User: The target is a KaiC domain-containing protein: MNEMELNQVRHPKKQALQTNISGFDALFNDGGIPTGSTVLIAGSTGTGKSTLCRQICYNALKSGSRCMYVSFEESKQQIMESMQSFGWNVSEFVESGQFVIQNINPLDILRMKFGSLGGSGSATELSSKVKPLVIPTELNPEIIVVDSLSAIIAASLTKEKNYRVYLQQLFSFFKDTKATSLLVTETGPIPIRFSESGIEEFLADGIIVLYNIQKTEGKVNALEVLKMRYGQHSKHIVEMNITQNGIEVFPDRNITI

The starting nanobody is: DVQLVESGGGLVQPGGSLRLSCAASGFTFSDYTMGWFRQAPGKEREFIGAISARKGSTYYAVSEKGRFTISRDNSKNTLYLQMNSLRPEDTAVYYCAAVHRRRIGNGYKFSEYWGQGTLVTVSS

Predicted complex (target, then binder):
């Protein structure tokens, strides 16, 4: 049995979340991100991580899906304005409650104690202990974005144990919701924060990495599906572009680094 | 070639204990984060816990807190799972897994390997 056949036996096939981002869904043999997956969206500043997640949300909202966006760095208004700059008007989805955007001060995460989250871990208990992280029980989001884990890491300073407890509870919570979760994280040139323990990569079902690559003719944006547990995917780093209308991916344009 | 081989599974009575081993070869064991998963019949694969590279910091799923202990012996390239106070619902195939990510220029190389599993049956 090869590695891919073993993965299929251990990871039952799931339905695909079609992102409808040009060229992106073609990177997955089943036509999109396996639903219910927890996926790290990694890359350095300015590579388009937040843009990718916001575009996925916008396309899903237009298709009737419910989305939740948790930001530690940008206000709700800033996120809506940024999406509008790509022509993604989400105001009606926000007003109707189909799209819930929360801005959370990362220092409020530091007030969480292990014991207070280590209880039942229910959605009700999580929202009472992660002020103001509130997941409306009526929403039942199909997509949850957390932007970003880097803010939580930075707020944790040298308290790695608290960060690990929070991650454990966050990943457990996402499994219970069955939503497709996109977790934005910084990979920087020095990956001490991200790869030091390897736990995030181990817990995540998938990893998508965005790059800015210096070439002779200038910088090139690129994207790679580094890992995905619930199906086959392209093994190449492919060219991508961030246009005025959003991200487009070129699955036939391989980049060697 | 990379291999992860689990052993130590078998039949055990409720309340009993088992120690599983995962022998690794074909890669630099100390560089990898190691972990245990299980899959009961008709259910999705479930994360049990992990132990980080080198230092061996441990991380456990909330549901298994207190009954299971993960350890590694880097000199023997072996991962262990000590299971105590076993219950019938612990009946499953237990898998070890290994992951490593390293930077290569502006990109990354990611490796993930799985064992073939060992069956644990908890039954009177």
């Amino acid at each position: 049995m090869n590695e891919m056949e073993l993965n299929q036996v251990r990871h039952p096939k799931k339905q695909a979340l079609q992102t409808n981002i040009s060229g992106f869904d073609a990177l997955f043999n089943d036509g999109g991100i396996p639903t219910g997956s927890t996926v790290l969206i990694a890359g350095s500043t300015g590579t388009g991580k937040s843009t990718l997640c916001r575009q996925i949300c916008y396309n899903a909202l237009k298709s009737g899906s419910r989305c939740m966006y948790v930001s530690f760095e940008e206000s709700k208004q800033q996120i809506m304005e940024s999406m509008q700059s790509f022509g993604w008007n989400v105001s009606e989805f926000v007003e109707s409650g189909q799209f819930v955007i929360q801005n959370i001060n990362p220092l409020d995460i530091l007030r969480m104690k292990f014991g207070s989250l280590g209880g039942s871990g229910s959605a009700t208990e999580l929202s009472s202990k992660v002020k103001p992280l509130v997941i409306p029980t009526e929403l039942n989001p199909e997509i949850i974005v957390v932007d970003s884990l880097s803010a939580i890491i930075a707020a944790s300073l040298t308290k790695e144990k608290n960060y690990r407890v929070y991650l454990q509870q966050l990943f457990s919570f996402f499994k219970d919701t069955k939503a497709t979760s996109l977790l934005v994280t910084e990979t920087g040139p020095i990956p001490i924060r991200f790869s030091e323990s390897g736990i995030e990569e181990f817990l995540a079902d998938g990893i998508i990495v965005l790059y800015n690559i210096q070439k002779t003719e200038g910088k090139v944006n690129a994207l790679e599906v580094l890992k995905m547990r619930y199906g086959q995917h392209s093994k190449h780093i492919v060219e991508m572009n961030i246009t005025q209308n959003g991200i487009e991916v070129f699955p036939d344009r391989n980049i060697t680094i | 070639d990379v291999q992860l081989v689990e052993s130590g599974g078998g039949l055990v009575q409720p309340g009993g204990s088992l120690r599983l081993s995962c022998a690794a070869s074909g890669f630099t064991f100390s560089d990898y984060t190691m972990g245990w998963f299980r899959q009961a019949p008709g259910k999705e694969r479930e994360f049990i816990g992990a132990i980080s590279a080198r230092k061996g910091s441990t991380y456990y799923a909330v549901s298994e807190k207190g009954r299971f202990t993960i350890s590694r012996d880097n000199s023997k390239n072996t991962l262990y799972l000590q299971m105590n106070s076993l219950r019938p619902e612990d009946t499953a195939v237990y898998y070890c897994a290994a992951v490593h990510r390293r930077r290569i220029g502006n990109g990354y190389k990611f490796s993930e390997y799985w064992g073939q599993g060992t069956l644990v049956t908890v039954s009177s």

All structures and binding effects here come from computation, not measurement.

The first step combines S57I, R103L and Y108L. Binder Ser57 rests on target Arg164 and Arg103 on target Pro189, while Tyr108 hydrogen-bonds to target Thr187 and lies against Val209 and Leu226. What happens?

Expert: Predicted affinity decreases, so the start remains the reference. Ile57 still meets target Arg164, and Leu103 grazes Thr187. Leu108 keeps target Val209 and Leu226 but loses the hydrogen bonding, a plausible cost that the combined mutations cannot isolate.

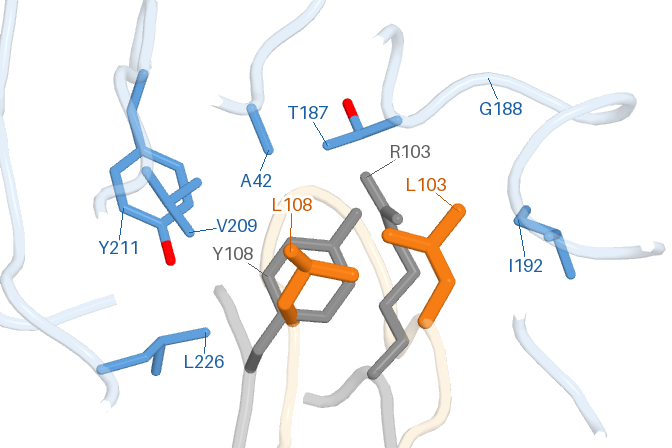
Y108L and R103L near target Thr187, Val209 and Leu226, with old side chains gray, new ones orange and target residues blue. In every panel, a dashed line is a polar contact in that particular model; only those that persist from model to model count as bonds in the text.

User: What about R103I alone, replacing the CDR3 arginine beside target Pro189?

Expert: Computed binding goes up, and this becomes the reference. Ile103 settles against target Thr187. Binder Tyr108 trades its hydrogen bond to that residue's backbone for one to target Glu201, which binder Phe110 now touches too. A compact, branched side chain may seat the loop better.

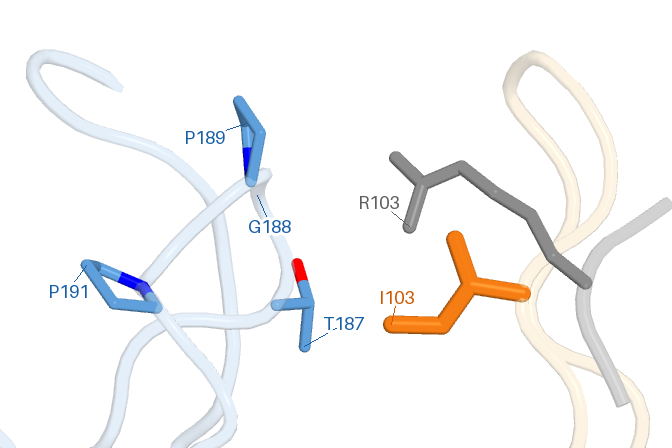
R103I beside target Thr187 and Pro189.

User: In CDR1, Gly35 only brushes target Phe202. How does G35I fare?

Expert: Predicted affinity increases, and G35I joins R103I in the reference. Ile35 presses against target Phe202, probably filling space beside the ring with hydrophobic surface. Among other adjustments, binder Ala50 gains contact with target Ile199, while binder Glu44 loses its salt bridge to target Lys14.

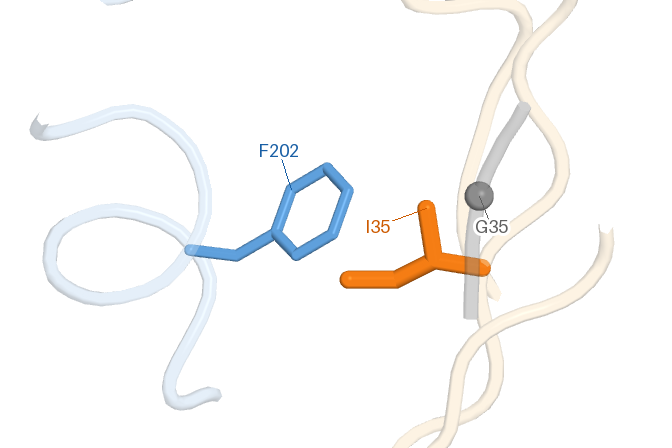
G35I next to target Phe202.

User: Next come I103P, Y108R and F110E. Ile103 touches target Thr187, Tyr108 sits among target Thr187, Glu201, Val209, Tyr211 and Leu226, and Phe110 meets target Glu201 and Ile207. What is the result?

Expert: Computed binding goes down sharply, and the reference stays. No reliable bound arrangement emerges, so the new contacts are unknown. Charges may suit this largely nonpolar patch poorly, and proline could distort the loop.

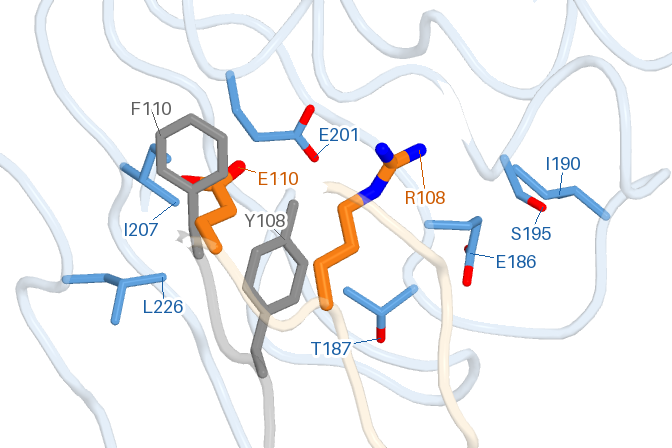
Y108R and F110E overlaid on the reference pose, near target Thr187, Glu201 and Ile207.

User: Binder Glu112 forms salt bridges with target Lys227 and Arg229, touches Phe202 and lies near the like-charged Glu3. What does E112T do?

Expert: It brings a large decrease in predicted affinity, so Glu112 is kept. The variant cannot be placed with confidence. Losing the salt bridges likely outweighs any relief of repulsion from target Glu3.

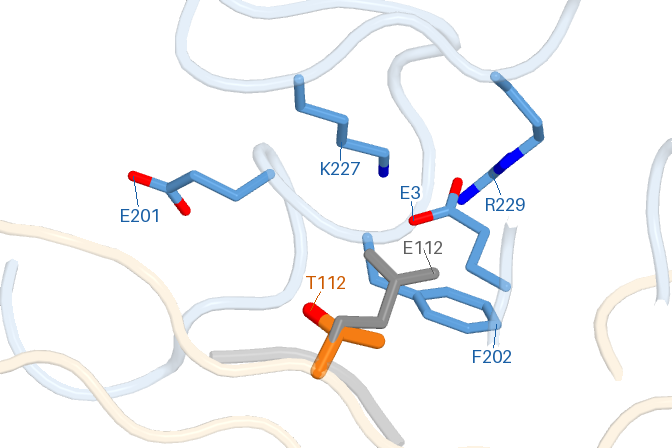
E112T overlaid on the reference pose, with target Glu3, Lys227 and Arg229.

User: And G107E? Binder Gly107 makes only glancing contact with target Tyr211 and Ile257.

Expert: Computed binding goes far down, and the mutation is dropped. Glu107 leans on target Ile257, but the binder shifts: its Arg45 leaves target His11, and its Tyr59 loses a hydrogen bond to target Glu160. The loop may need glycine's small size or backbone freedom.

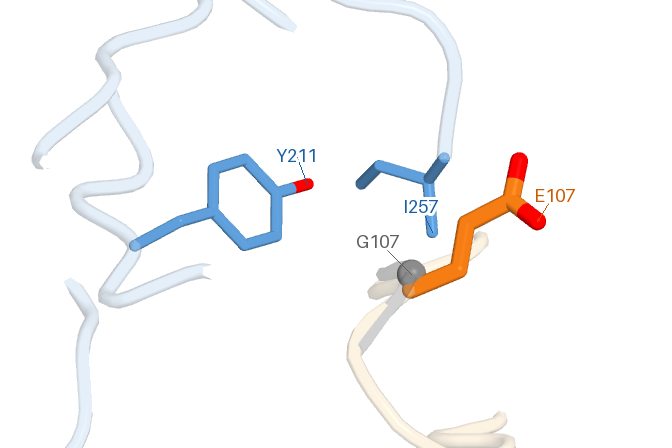
G107E near target Tyr211 and Ile257.

User: What follows from F110S alone, at the binder ring lying against target Glu201 and Ile207?

Expert: Predicted affinity decreases steeply, leaving the reference unchanged. There is no dependable pose to inspect, but serine is probably too small and polar to replace the ring's packing.

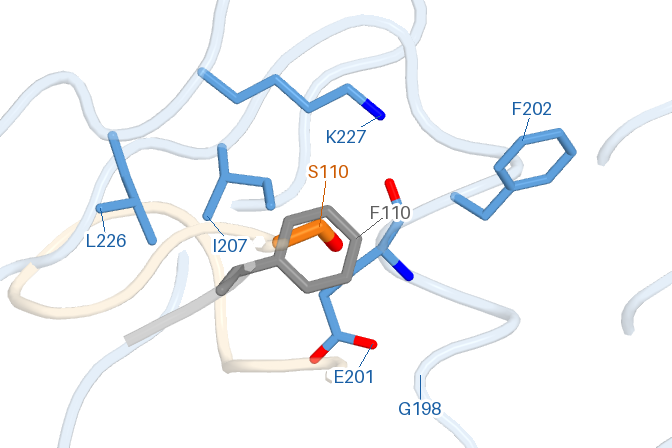
F110S overlaid on the reference pose, beside target Glu201 and Ile207.

User: Binder Val99 sits against target Gly198 and Phe202. How does V99I compare?

Expert: Computed binding goes down, so valine stays. Ile99 touches the same residues, and the local contacts do not explain the result. Farther away, binder Arg45 and Tyr95 lose target His11 and Arg10 respectively, so the extra bulk may nudge the framework.

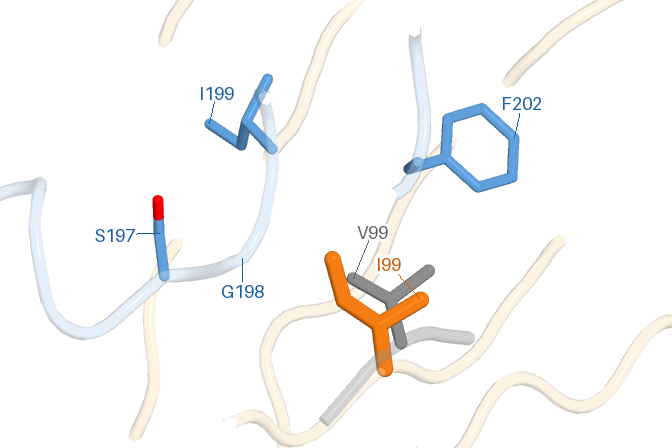
V99I beside target Gly198 and Phe202.

User: Returning to binder Phe110 and its contacts with target Glu201 and Ile207, what about F110I?

Expert: The reference holds, because predicted affinity decreases greatly. The binder's placement becomes uncertain. Isoleucine is hydrophobic too, which suggests that the ring's flat shape or reach matters.

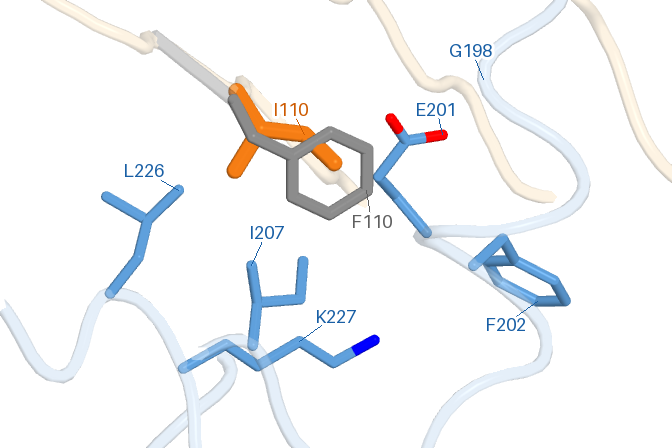
F110I near target Glu201, Ile207 and Leu226.

User: This step combines V99W, Y108K and E112Q. Val99 touches target Gly198 and Phe202, Tyr108 bonds to target Glu201 and covers Val209 and Leu226, and Glu112 pairs with target Lys227 and Arg229. What happens?

Expert: Computed binding goes down heavily, and none is kept. No trustworthy complex is predicted. Crowding by tryptophan, loss of the tyrosine ring and neutralizing the glutamate could each contribute.

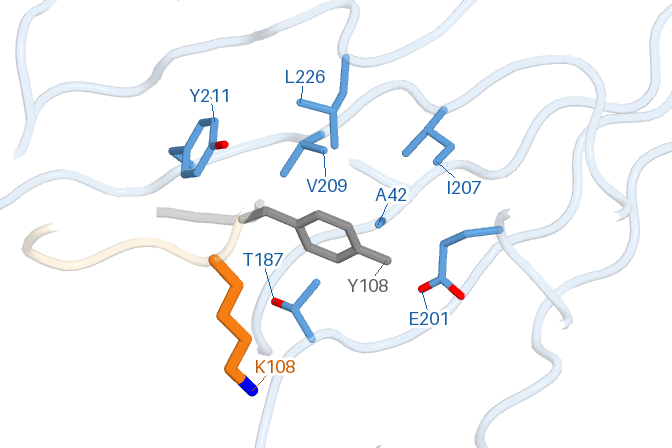
Y108K overlaid on the reference pose, among target Thr187, Glu201, Val209 and Leu226.

User: How about A97Y, V99F and E112R? All three original binder residues touch target Phe202, and Glu112 also has its salt bridges.

Expert: Predicted affinity decreases by a wide margin, so the reference stands. Without a credible pose, the cause is conjecture: the added rings may crowd target Phe202, and Arg112 may repel target Lys227 and Arg229.

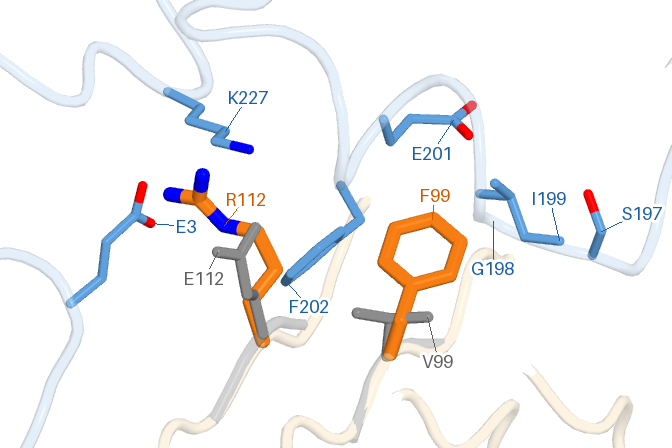
E112R and V99F overlaid on the reference pose, near target Gly198, Phe202 and Lys227.

User: Now take S52T, R101K and F110Y. Ser52 has no stable target contact, Arg101 bonds to the backbone of target Ser195 and forms a salt bridge with Glu201, and Phe110 rests on target Glu201 and Ile207. How do they fare?

Expert: Computed binding goes up, and all three enter the reference. Thr52 skims target Ser197. Lys101 preserves arginine's interactions and also touches target Gly198. Tyr110 retains the ring's packing and adds a hydrogen bond to the backbone of target Phe202. That bond may help offset contacts lost elsewhere, but no single mutation can take the credit.

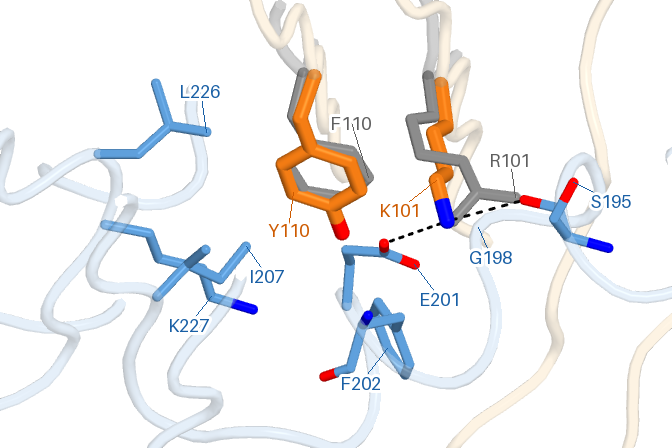
R101K and F110Y with target Ser195, Glu201, Phe202 and Ile207.

User: What does Y110L do, given that tyrosine's contacts with target Glu201, Ile207 and the Phe202 backbone?

Expert: A large decrease in predicted affinity follows, and Tyr110 stays. Leu110 still meets target Glu201 but loses Ile207 and the hydrogen bond. As with serine and isoleucine, the missing aromatic ring is the likely problem.

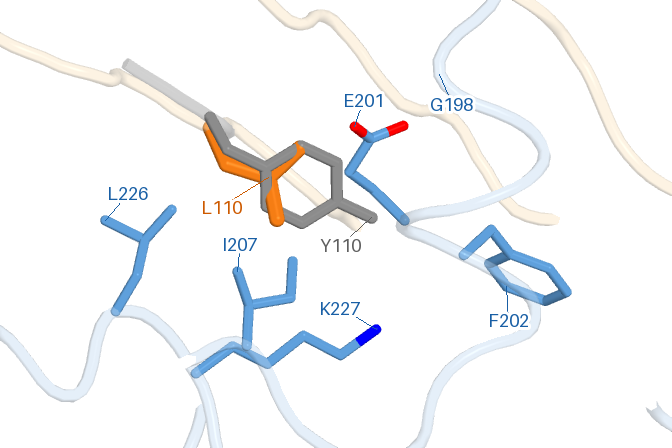
Y110L near target Glu201, Phe202 and Ile207.

User: Consider Y59F, Y108L and Y110F. Tyr59 hydrogen-bonds to target Glu160 and touches Arg164 and Ile199. Besides their packing, Tyr108 bonds to target Glu201 and Tyr110 to the target's Phe202 backbone. What is the outcome?

Expert: Computed binding goes down markedly, and the reference is retained. The binder adopts a different pose, with Phe59 on target Pro106 and Ala151, Leu108 on target Leu40, and Phe110 on target Ile153, Tyr163 and Leu167. The lost hydroxyls may help specify the original site, though phenylalanine at 110 is compatible with it in earlier steps.

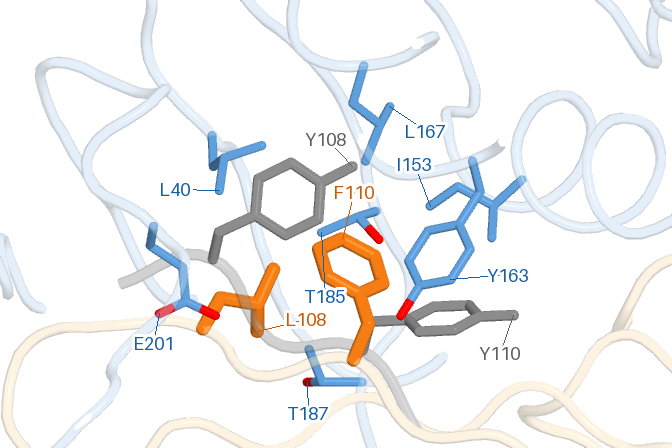
Y108L and Y110F, with the reference binder overlaid on the variant's pose, near target Leu40, Ile153, Tyr163 and Leu167.

User: Which design is best overall, and what does this target want from a binder?

Expert: The best carries G35I, S52T, R101K, R103I and F110Y, with predicted affinity far above the start: DVQLVESGGGLVQPGGSLRLSCAASGFTFSDYTMIWFRQAPGKEREFIGAITARKGSTYYAVSEKGRFTISRDNSKNTLYLQMNSLRPEDTAVYYCAAVHKRIIGNGYKYSEYWGQGTLVTVSS

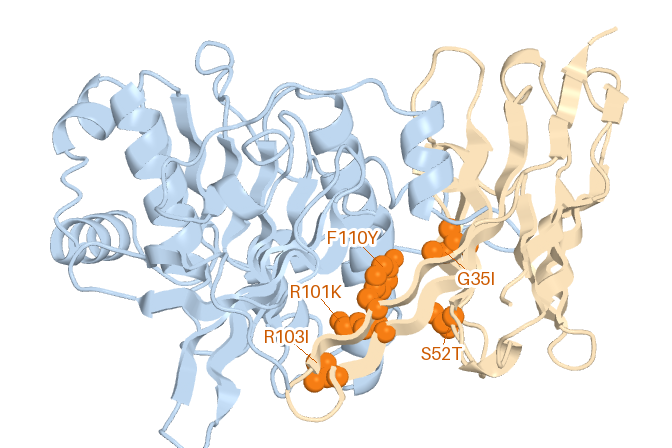
The whole final complex, with the target pale blue, the binder pale orange and side chains that differ from the start as orange spheres.

The predictions favor a snug hydrophobic cradle for target Phe202, formed by binder Ile35, Phe37, Ala97, Val99 and Trp114. Isoleucine is preferred over glycine at 35, but even one extra carbon at 99 lowers computed binding.

In CDR3, they favor isoleucine at 103 against target Thr187, glycine at 107, and an aromatic ring at 110 against target Glu201 and Ile207. Charges are complementary, with binder Glu112 facing target Lys227 and Arg229, and binder Lys101 facing target Glu201. Binder Tyr59 and Tyr108 combine packing with hydrogen bonds and appear worth keeping, though neither is mutated alone.

The changes to avoid, by these predictions, are removing the ring at 110, giving up the negative charge at 112, placing glutamate at 107 and adding bulk at 99.